Researcher: The target is a DUF3024 domain-containing protein from Vibrio, possibly a single domain of it: MKLSEIELFRLEKVVQKFCQRRNQNVPAEMGKAQYELVEDGVYFSKQCFLLDSSHINAVCPVAKLIFNPEALTWKIEVAEYDESNLENVDWYGYPYKEATESLEEQLDELLHDPHNLFW

The starting minibinder is: NKEEEDEEDDRELFKLFVQLMRNKRKNHKQMKELQDALAKAGGEDKEEIKKEMKAVRRDFKKKMQKIKQKMMAVIKRRKERKKAKQ

The predicted pose of the binder on its target:
């Protein structure tokens, strides 16, 4: 199940603006937002602040936003991991907003983070 | 001196960041246990579990906000220190 090239192009434009908006309004020390497109959506991460003596920020998983073509919905999943093992990520469904047809509603939830689960 | 203060601020931000990650994990484990209990419960037990879940969510939100407020305070004083150089 995957998004078309046109759908991925449109998704990337919206997600780039999302990351720009967060990064303009939140200090870099709180973790700059990054994204990676995948065939059925987008993964969000942030640069974690100073995780070792080299001052190299690790990339911390945050959330993913996944399209379901049967339901025509977008679902948010939340990253869970141990701070000592960022490579072993468990994903669970975001419990406070159901899958919806509106990508914009889901991005708004991610941006505002009303339950302090994402950033 | 200012270099020492910057290093102390970096260590505090790191500790606060670790607290954020650990609190998220603890909260997910706690909510998962309550969700499992809710699935097995009947009647009035379900309402009591839902009430506890609301309290856990509220308390978690407050803890995360407090940690983030502390991080912002550290960032603010570091920013003010840089302005004093001008």

Modeller: All structures and binding effects here are predicted by computation, not measured in a laboratory.

Researcher: The first trial is D10F, in the binder's first helix, where the aspartate only grazes the target's L50. What happens?

Modeller: Predicted affinity is about the same, so the starting design remains the incumbent, the one to beat. F10 rests against the target's F49 and L51, a chemically sensible hydrophobic pairing that brings no evident gain.

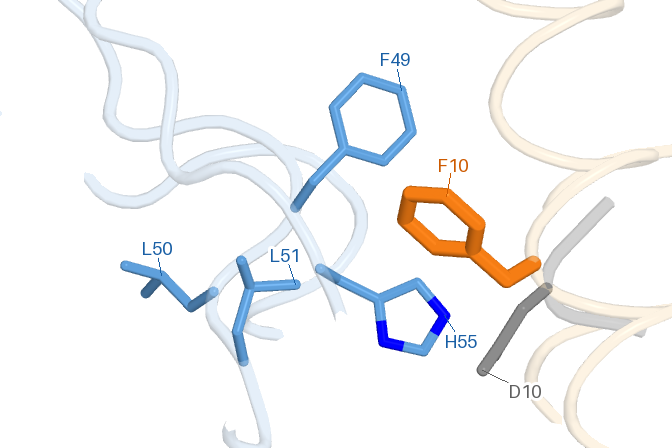
D10F, with the old side chain in gray, the new one in orange, and target residues F49, L50, L51 and H55 in blue. Dashes in these pictures mark polar contacts in a single prediction; the text follows the consensus of the predictions, so the two can differ.

Researcher: What about K68L, in the second helix? The lysine lies against the target's M30, forms a salt bridge with D113, and hydrogen-bonds to N116 and the W119 backbone.

Modeller: That variant is predicted to bind worse and is dropped. Leucine merely brushes the target's M30 and N116. The site probably needs the charge and hydrogen bonds that lysine's amino group supplies.

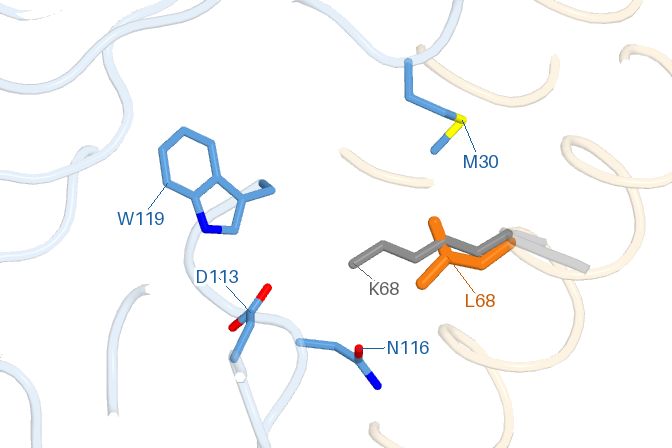
K68L beside target residues M30, D113, N116 and W119.

Researcher: The binder's L13, in the first helix, has no consistent contact with the target. What does L13F do?

Modeller: It leaves predicted affinity essentially unchanged, and the incumbent stays. The ring reaches the target's M30, but binder R22 no longer nestles against target E83, nor binder I75 against target P27. The gain and losses may cancel.

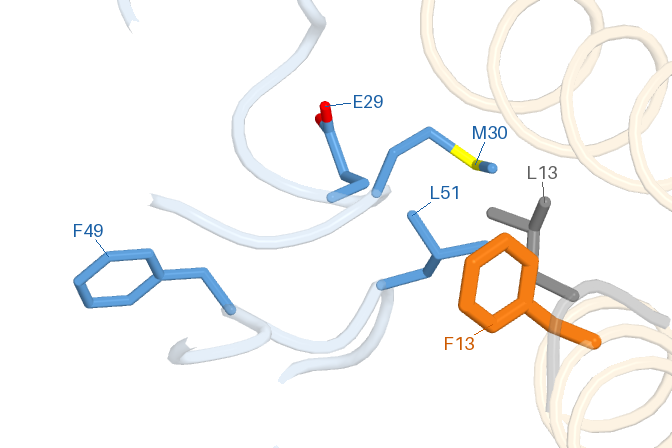
L13F with target residues E29, M30, F49 and L51.

Researcher: K68D returns to the lysine that engages the target's M30, D113, N116 and W119. How does aspartate fare?

Modeller: Predicted affinity is far lower, so K68 stays. No reliable bound arrangement emerges from which to read contacts. A negative charge near the target's D113 would plausibly turn attraction into repulsion, which fits a larger penalty than neutral leucine incurs.

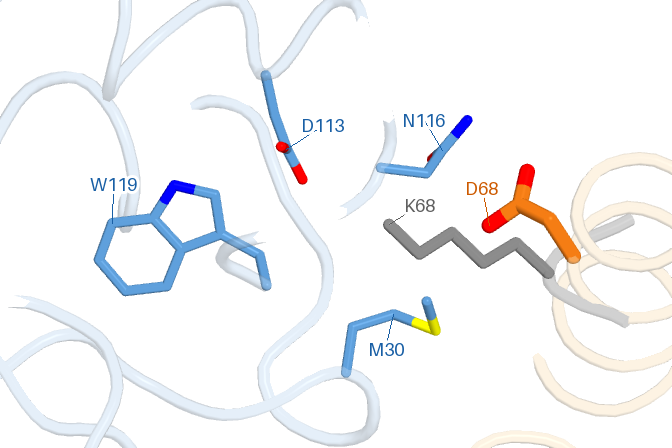
K68D laid onto the incumbent's pose, with target residues M30, D113, N116 and W119.

Researcher: K24D/N27I changes the first helix. K24 sits near the target's similarly charged K46, contacts its L117 and hydrogen-bonds to its F118 backbone, while binder N27 just skims L117. What is the result?

Modeller: The pair is predicted to bind far worse and is discarded. The binder cannot be placed with confidence. Aspartate's side chain cannot donate lysine's hydrogen bond, which may contribute, but the two mutations' effects cannot be separated.

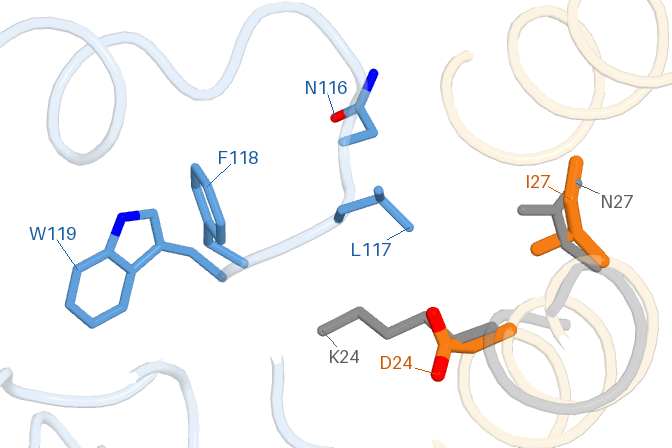
K24D/N27I laid onto the incumbent's pose, with target residues N116, L117, F118 and W119.

Researcher: And K61R? This second-helix lysine hydrogen-bonds to the backbone of the target's P114.

Modeller: It is predicted to bind about as well as the incumbent, which stands. R61 leans on the target's H115, and its backbone hydrogen-bonds to N116. One hold on this target loop seems to substitute for another.

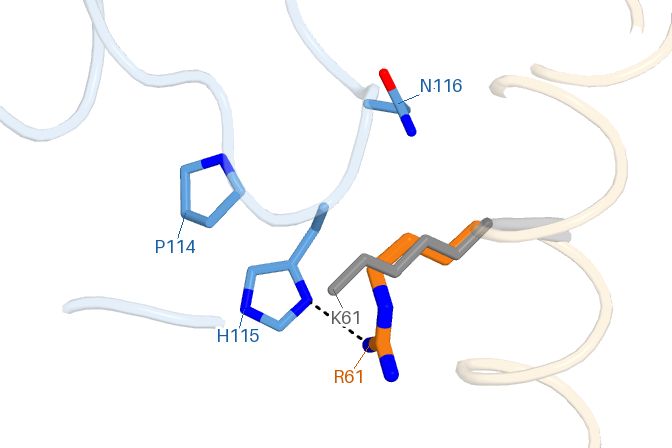
K61R next to target residues P114, H115 and N116.

Researcher: In the first helix, R25 contacts the target's E80 and D82 and forms a salt bridge with E83. Does R25K matter?

Modeller: Predicted affinity hardly moves, so arginine stays. Lysine still touches the target's E80 and pairs with D82 instead, while binder R22 loses its close fit against E83. This acidic patch apparently accepts either positive side chain.

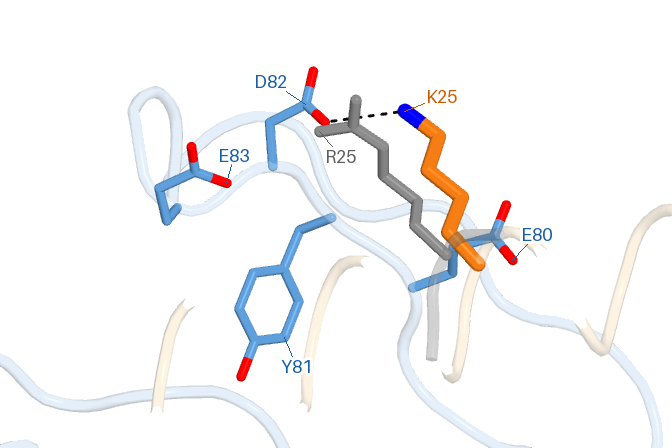
R25K with target residues E80, Y81, D82 and E83.

Researcher: How about M72L, where the second-helix methionine rests on the target's P27 and M30?

Modeller: There is no real change in predicted affinity, or in the incumbent. Leucine keeps both contacts, although binder I75 loses touch with the target's P27. Either hydrophobic side chain seems adequate here.

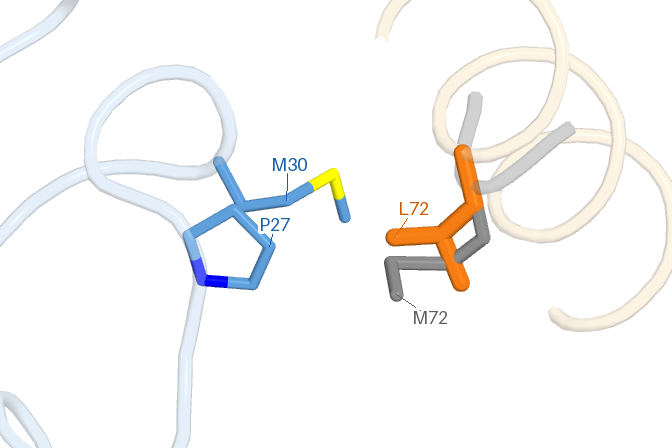
M72L beside target residues P27 and M30.

Researcher: F17I/H28N alters two first-helix residues. F17 lies against the target's C48, L51 and C60, while H28 contacts the target's E80 and Y92 and hydrogen-bonds to E80. What follows?

Modeller: Predicted affinity is lower, and neither mutation is kept. I17 touches the target's F49 instead of the former partners. N28 retains histidine's contacts and adds a hydrogen bond to the target's Y92. Losing the packing surface of either ring could be responsible.

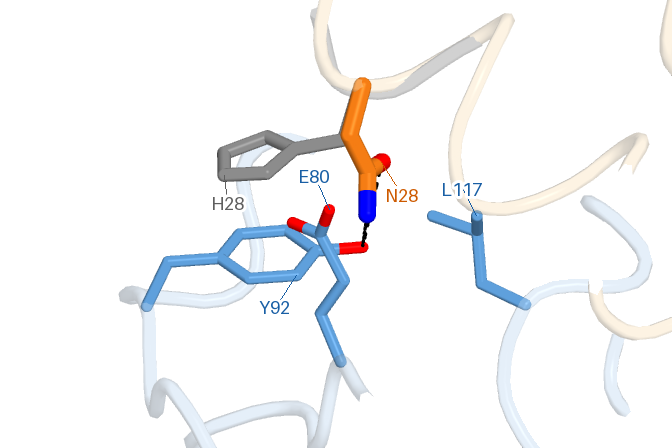
H28N with target residues E80, Y92 and L117.

Researcher: L13D/R57K spans both helices. L13 has no steady partner, and R57 lies against the target's Y96. How does it compare?

Modeller: This design is predicted to bind far worse and is set aside. It yields no dependable complex, so contacts cannot explain the drop. Aspartate may destabilize the helix or sit poorly near hydrophobic groups that tolerate leucine and phenylalanine, but R57K could also contribute.

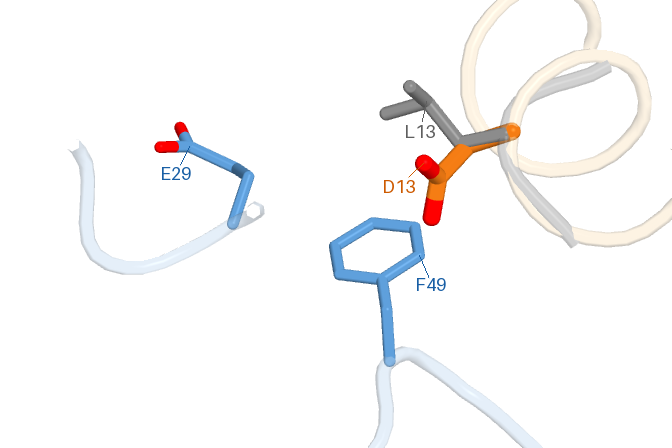
L13D laid onto the incumbent's pose, with target residues E29 and F49.

Researcher: What does N27L do, given that this first-helix asparagine only grazes the target's L117?

Modeller: It lowers predicted affinity, so N27 remains. Leucine makes glancing contact with the target's Y96 and L117, and binder F60 gains contact with target N116. These small changes do not explain the loss.

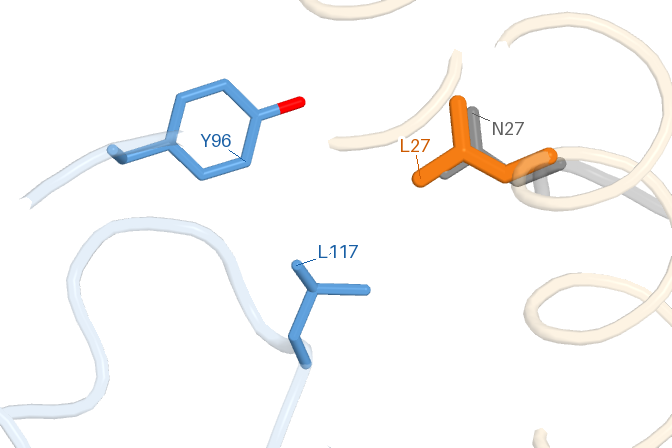
N27L near target residues Y96 and L117.

Researcher: In the second helix, R57 rests on the target's Y96 and F60 on its L117. What about R57I/F60H?

Modeller: Predicted binding is comparable, and the incumbent holds. Both replacements keep those partners, and H60 adds a hydrogen bond to the target's N116 backbone. That may be offset elsewhere, since binder F14 loses target L51 and binder K61 loses its bond to target P114.

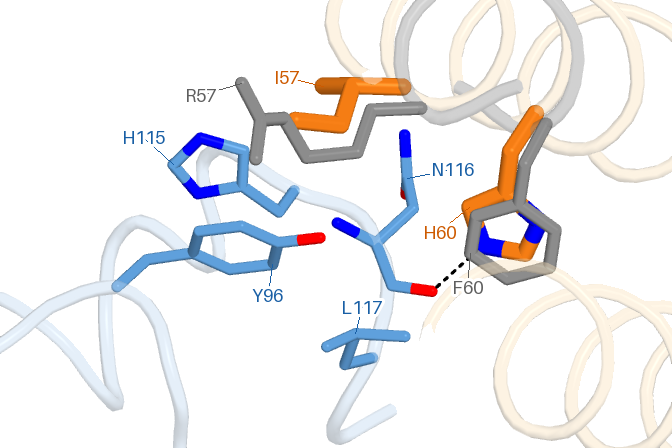
R57I/F60H with target residues Y96, H115, N116 and L117.

Researcher: F60W puts a larger ring in place of that phenylalanine beside the target's L117. What is the effect?

Modeller: The variant is predicted to bind worse and is not retained. W60 has no stable target contact. Binder R57 and K68 gain packing against target H115 and N116 respectively, but binder R22 and R25 lose some against the acidic patch, and K61 loses its bond to target P114. Tryptophan may be too bulky where phenylalanine and histidine fit.

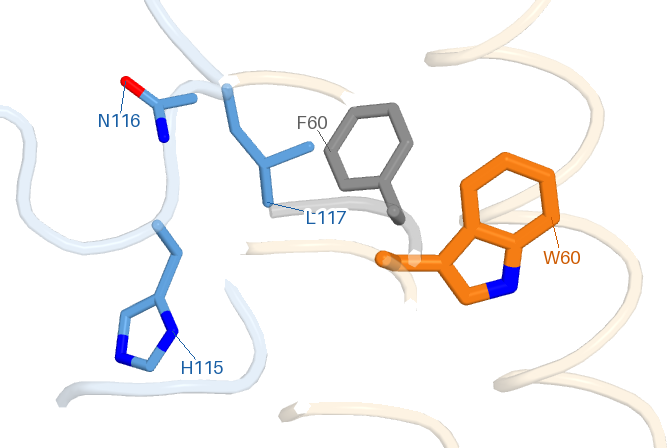
F60W beside target residues H115, N116 and L117.

Researcher: F14G/K61P changes one residue in each helix. F14 contacts the target's L50 and L51, and K61 bonds to the target's P114 backbone. How does it fare?

Modeller: It is predicted to bind better and becomes the incumbent. G14 only brushes the target's F49, while P61 meets the target's H115 and hydrogen-bonds through its own backbone to N116. Binder D10 gains target H55, and binder F17 gains target M30 and F49 while losing C60.

Glycine and proline usually destabilize helices, but here they may let the binder settle differently. Neither can be credited alone, especially as K61R makes similar contacts without a gain.

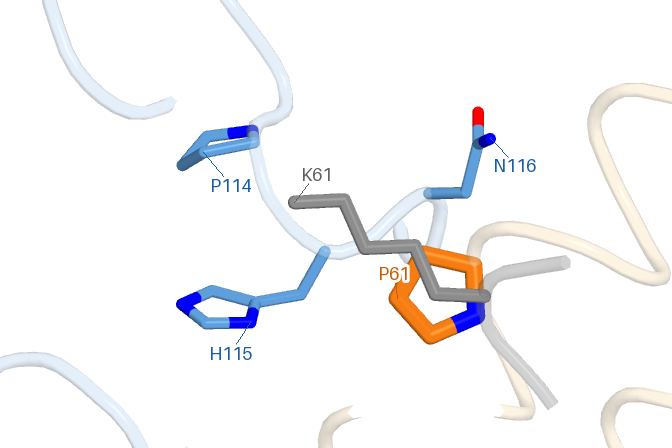
K61P with target residues P114, H115 and N116.

Researcher: On that background, what about R22Y/R25H in the first helix? R22 contacts the target's E83 through packing and a salt bridge. R25 now touches the target's E80 and D82, bonds to the Y81 backbone, and forms salt bridges with D82 and E83.

Modeller: Predicted affinity stays level, so both arginines remain. Y22 lies against the target's E83, while H25 hydrogen-bonds to its E80 and Y81 backbone and touches Y81 and D82. Packing of binder D10 and V18 against target H55 and E83 is lost, as is binder H28's bond to E80. The new contacts seem to compensate, even without the salt bridges.

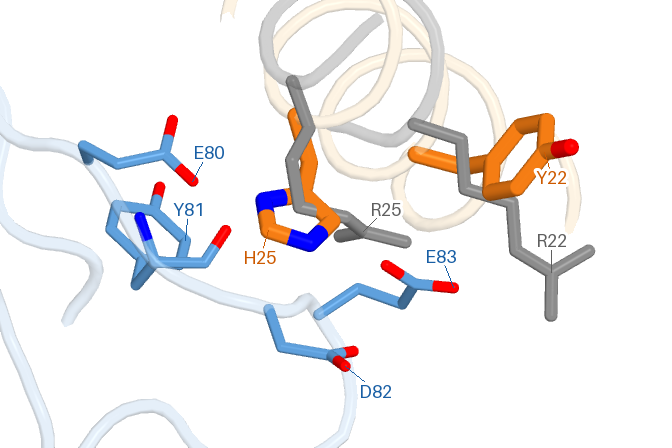
R22Y/R25H with target residues E80, Y81, D82 and E83.

Researcher: The binder's F17 now sits against the target's M30, C48 and F49. What happens with F17R?

Modeller: The two designs are predicted to bind similarly, and F17 stays. Arginine keeps the target's C48 and hydrogen-bonds to its E29 and F49 backbones, while binder D10 loses packing against target H55. Accessible backbone groups may let polar bonds replace hydrophobic contact.

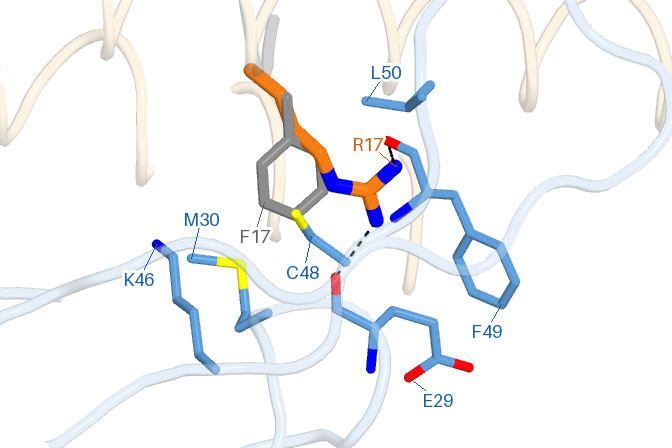
F17R among target residues E29, M30, K46, C48, F49 and L50.

Researcher: And D10E/F17H? In the first helix, D10 touches and hydrogen-bonds to the target's H55, and F17 meets the target's M30, C48 and F49.

Modeller: Predicted affinity is much the same, leaving the incumbent in place. E10 preserves the interactions with target H55. H17 contacts the target's C48 and F49 and bonds to its E29 backbone. Target E29 also gains contact with binder L13 and a salt bridge with binder R78. Again, polar contacts may balance lost hydrophobic surface.

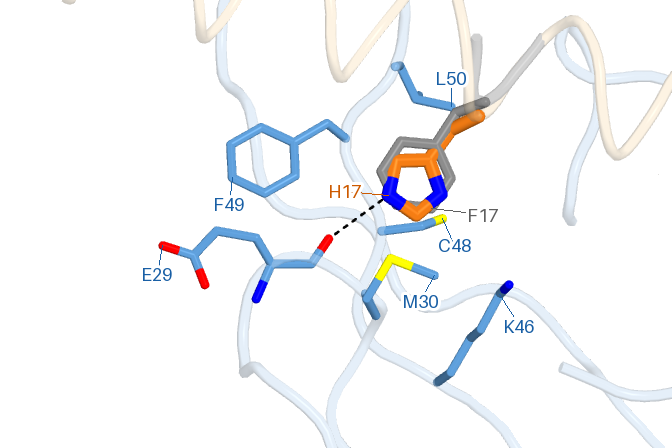
F17H among target residues E29, M30, K46, C48, F49 and L50.

Researcher: In the incumbent's first helix, K24 hydrogen-bonds to the backbones of the target's L117 and F118. What does K24R do?

Modeller: Predicted affinity is higher, making this the new incumbent. R24 bonds to the backbones of the target's N116 and W119 and lies against L117. Arginine's broad, hydrogen-donating tip probably suits this loop well enough to outweigh the target's positive K46 nearby.

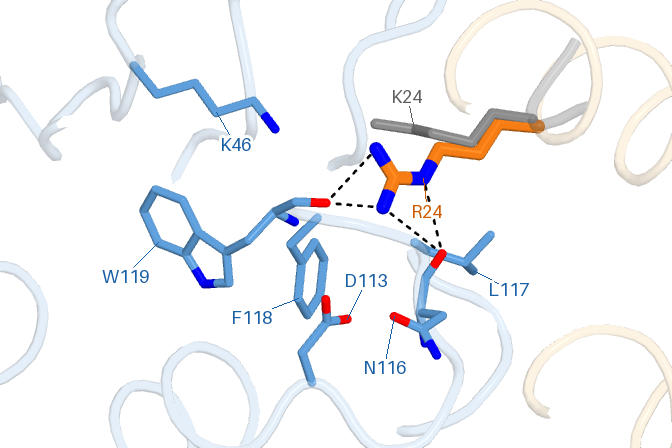
K24R with target residues K46, D113, N116, L117, F118 and W119.

Researcher: Which design is best overall?

Modeller: The one carrying F14G/K24R/K61P. It is predicted to bind better than the start, and its interface is modelled with confidence. Its sequence is: NKEEEDEEDDRELGKLFVQLMRNRRKNHKQMKELQDALAKAGGEDKEEIKKEMKAVRRDFPKKMQKIKQKMMAVIKRRKERKKAKQ

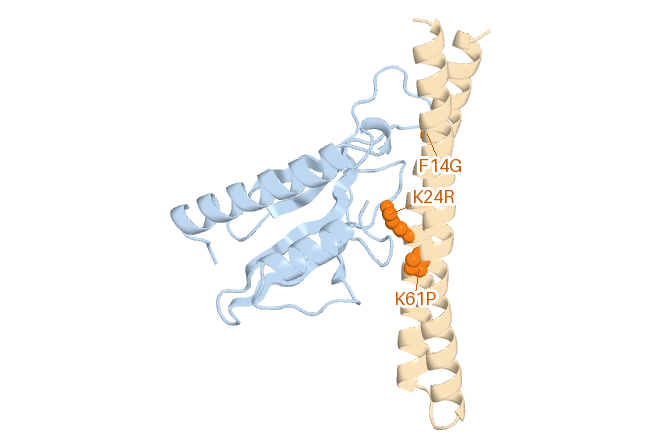
The whole final complex, with the target in pale blue, the binder in pale orange and the F14G/K24R/K61P changes as orange spheres.

Researcher: What does this target want from a binder?

Modeller: The predictions favor long, positive hydrogen-bond donors facing the target loop from D113 to W119: lysine at binder position 68, and arginine over lysine at 24. Binder F60 and M64 lie along that loop, and proline at 61 is favored together with glycine at 14.

The binder's hydrophobic M71, M72 and I75 cover the region around target M30, with leucine also acceptable at 72. Binder V18, M21, R22, R25 and H28 meet the target's acidic stretch from E80 to E83, where positions 22 and 25 accept either positive side chains or a tyrosine and histidine pair. Binder position 17 tolerates phenylalanine or a side chain that both packs and hydrogen-bonds.

The predictions disfavor leucine and especially aspartate at 68, tryptophan at 60 and leucine at 27, along with the pairs K24D/N27I, L13D/R57K and F17I/H28N. Adding phenylalanine at 10 or 13 creates contact without raising predicted affinity.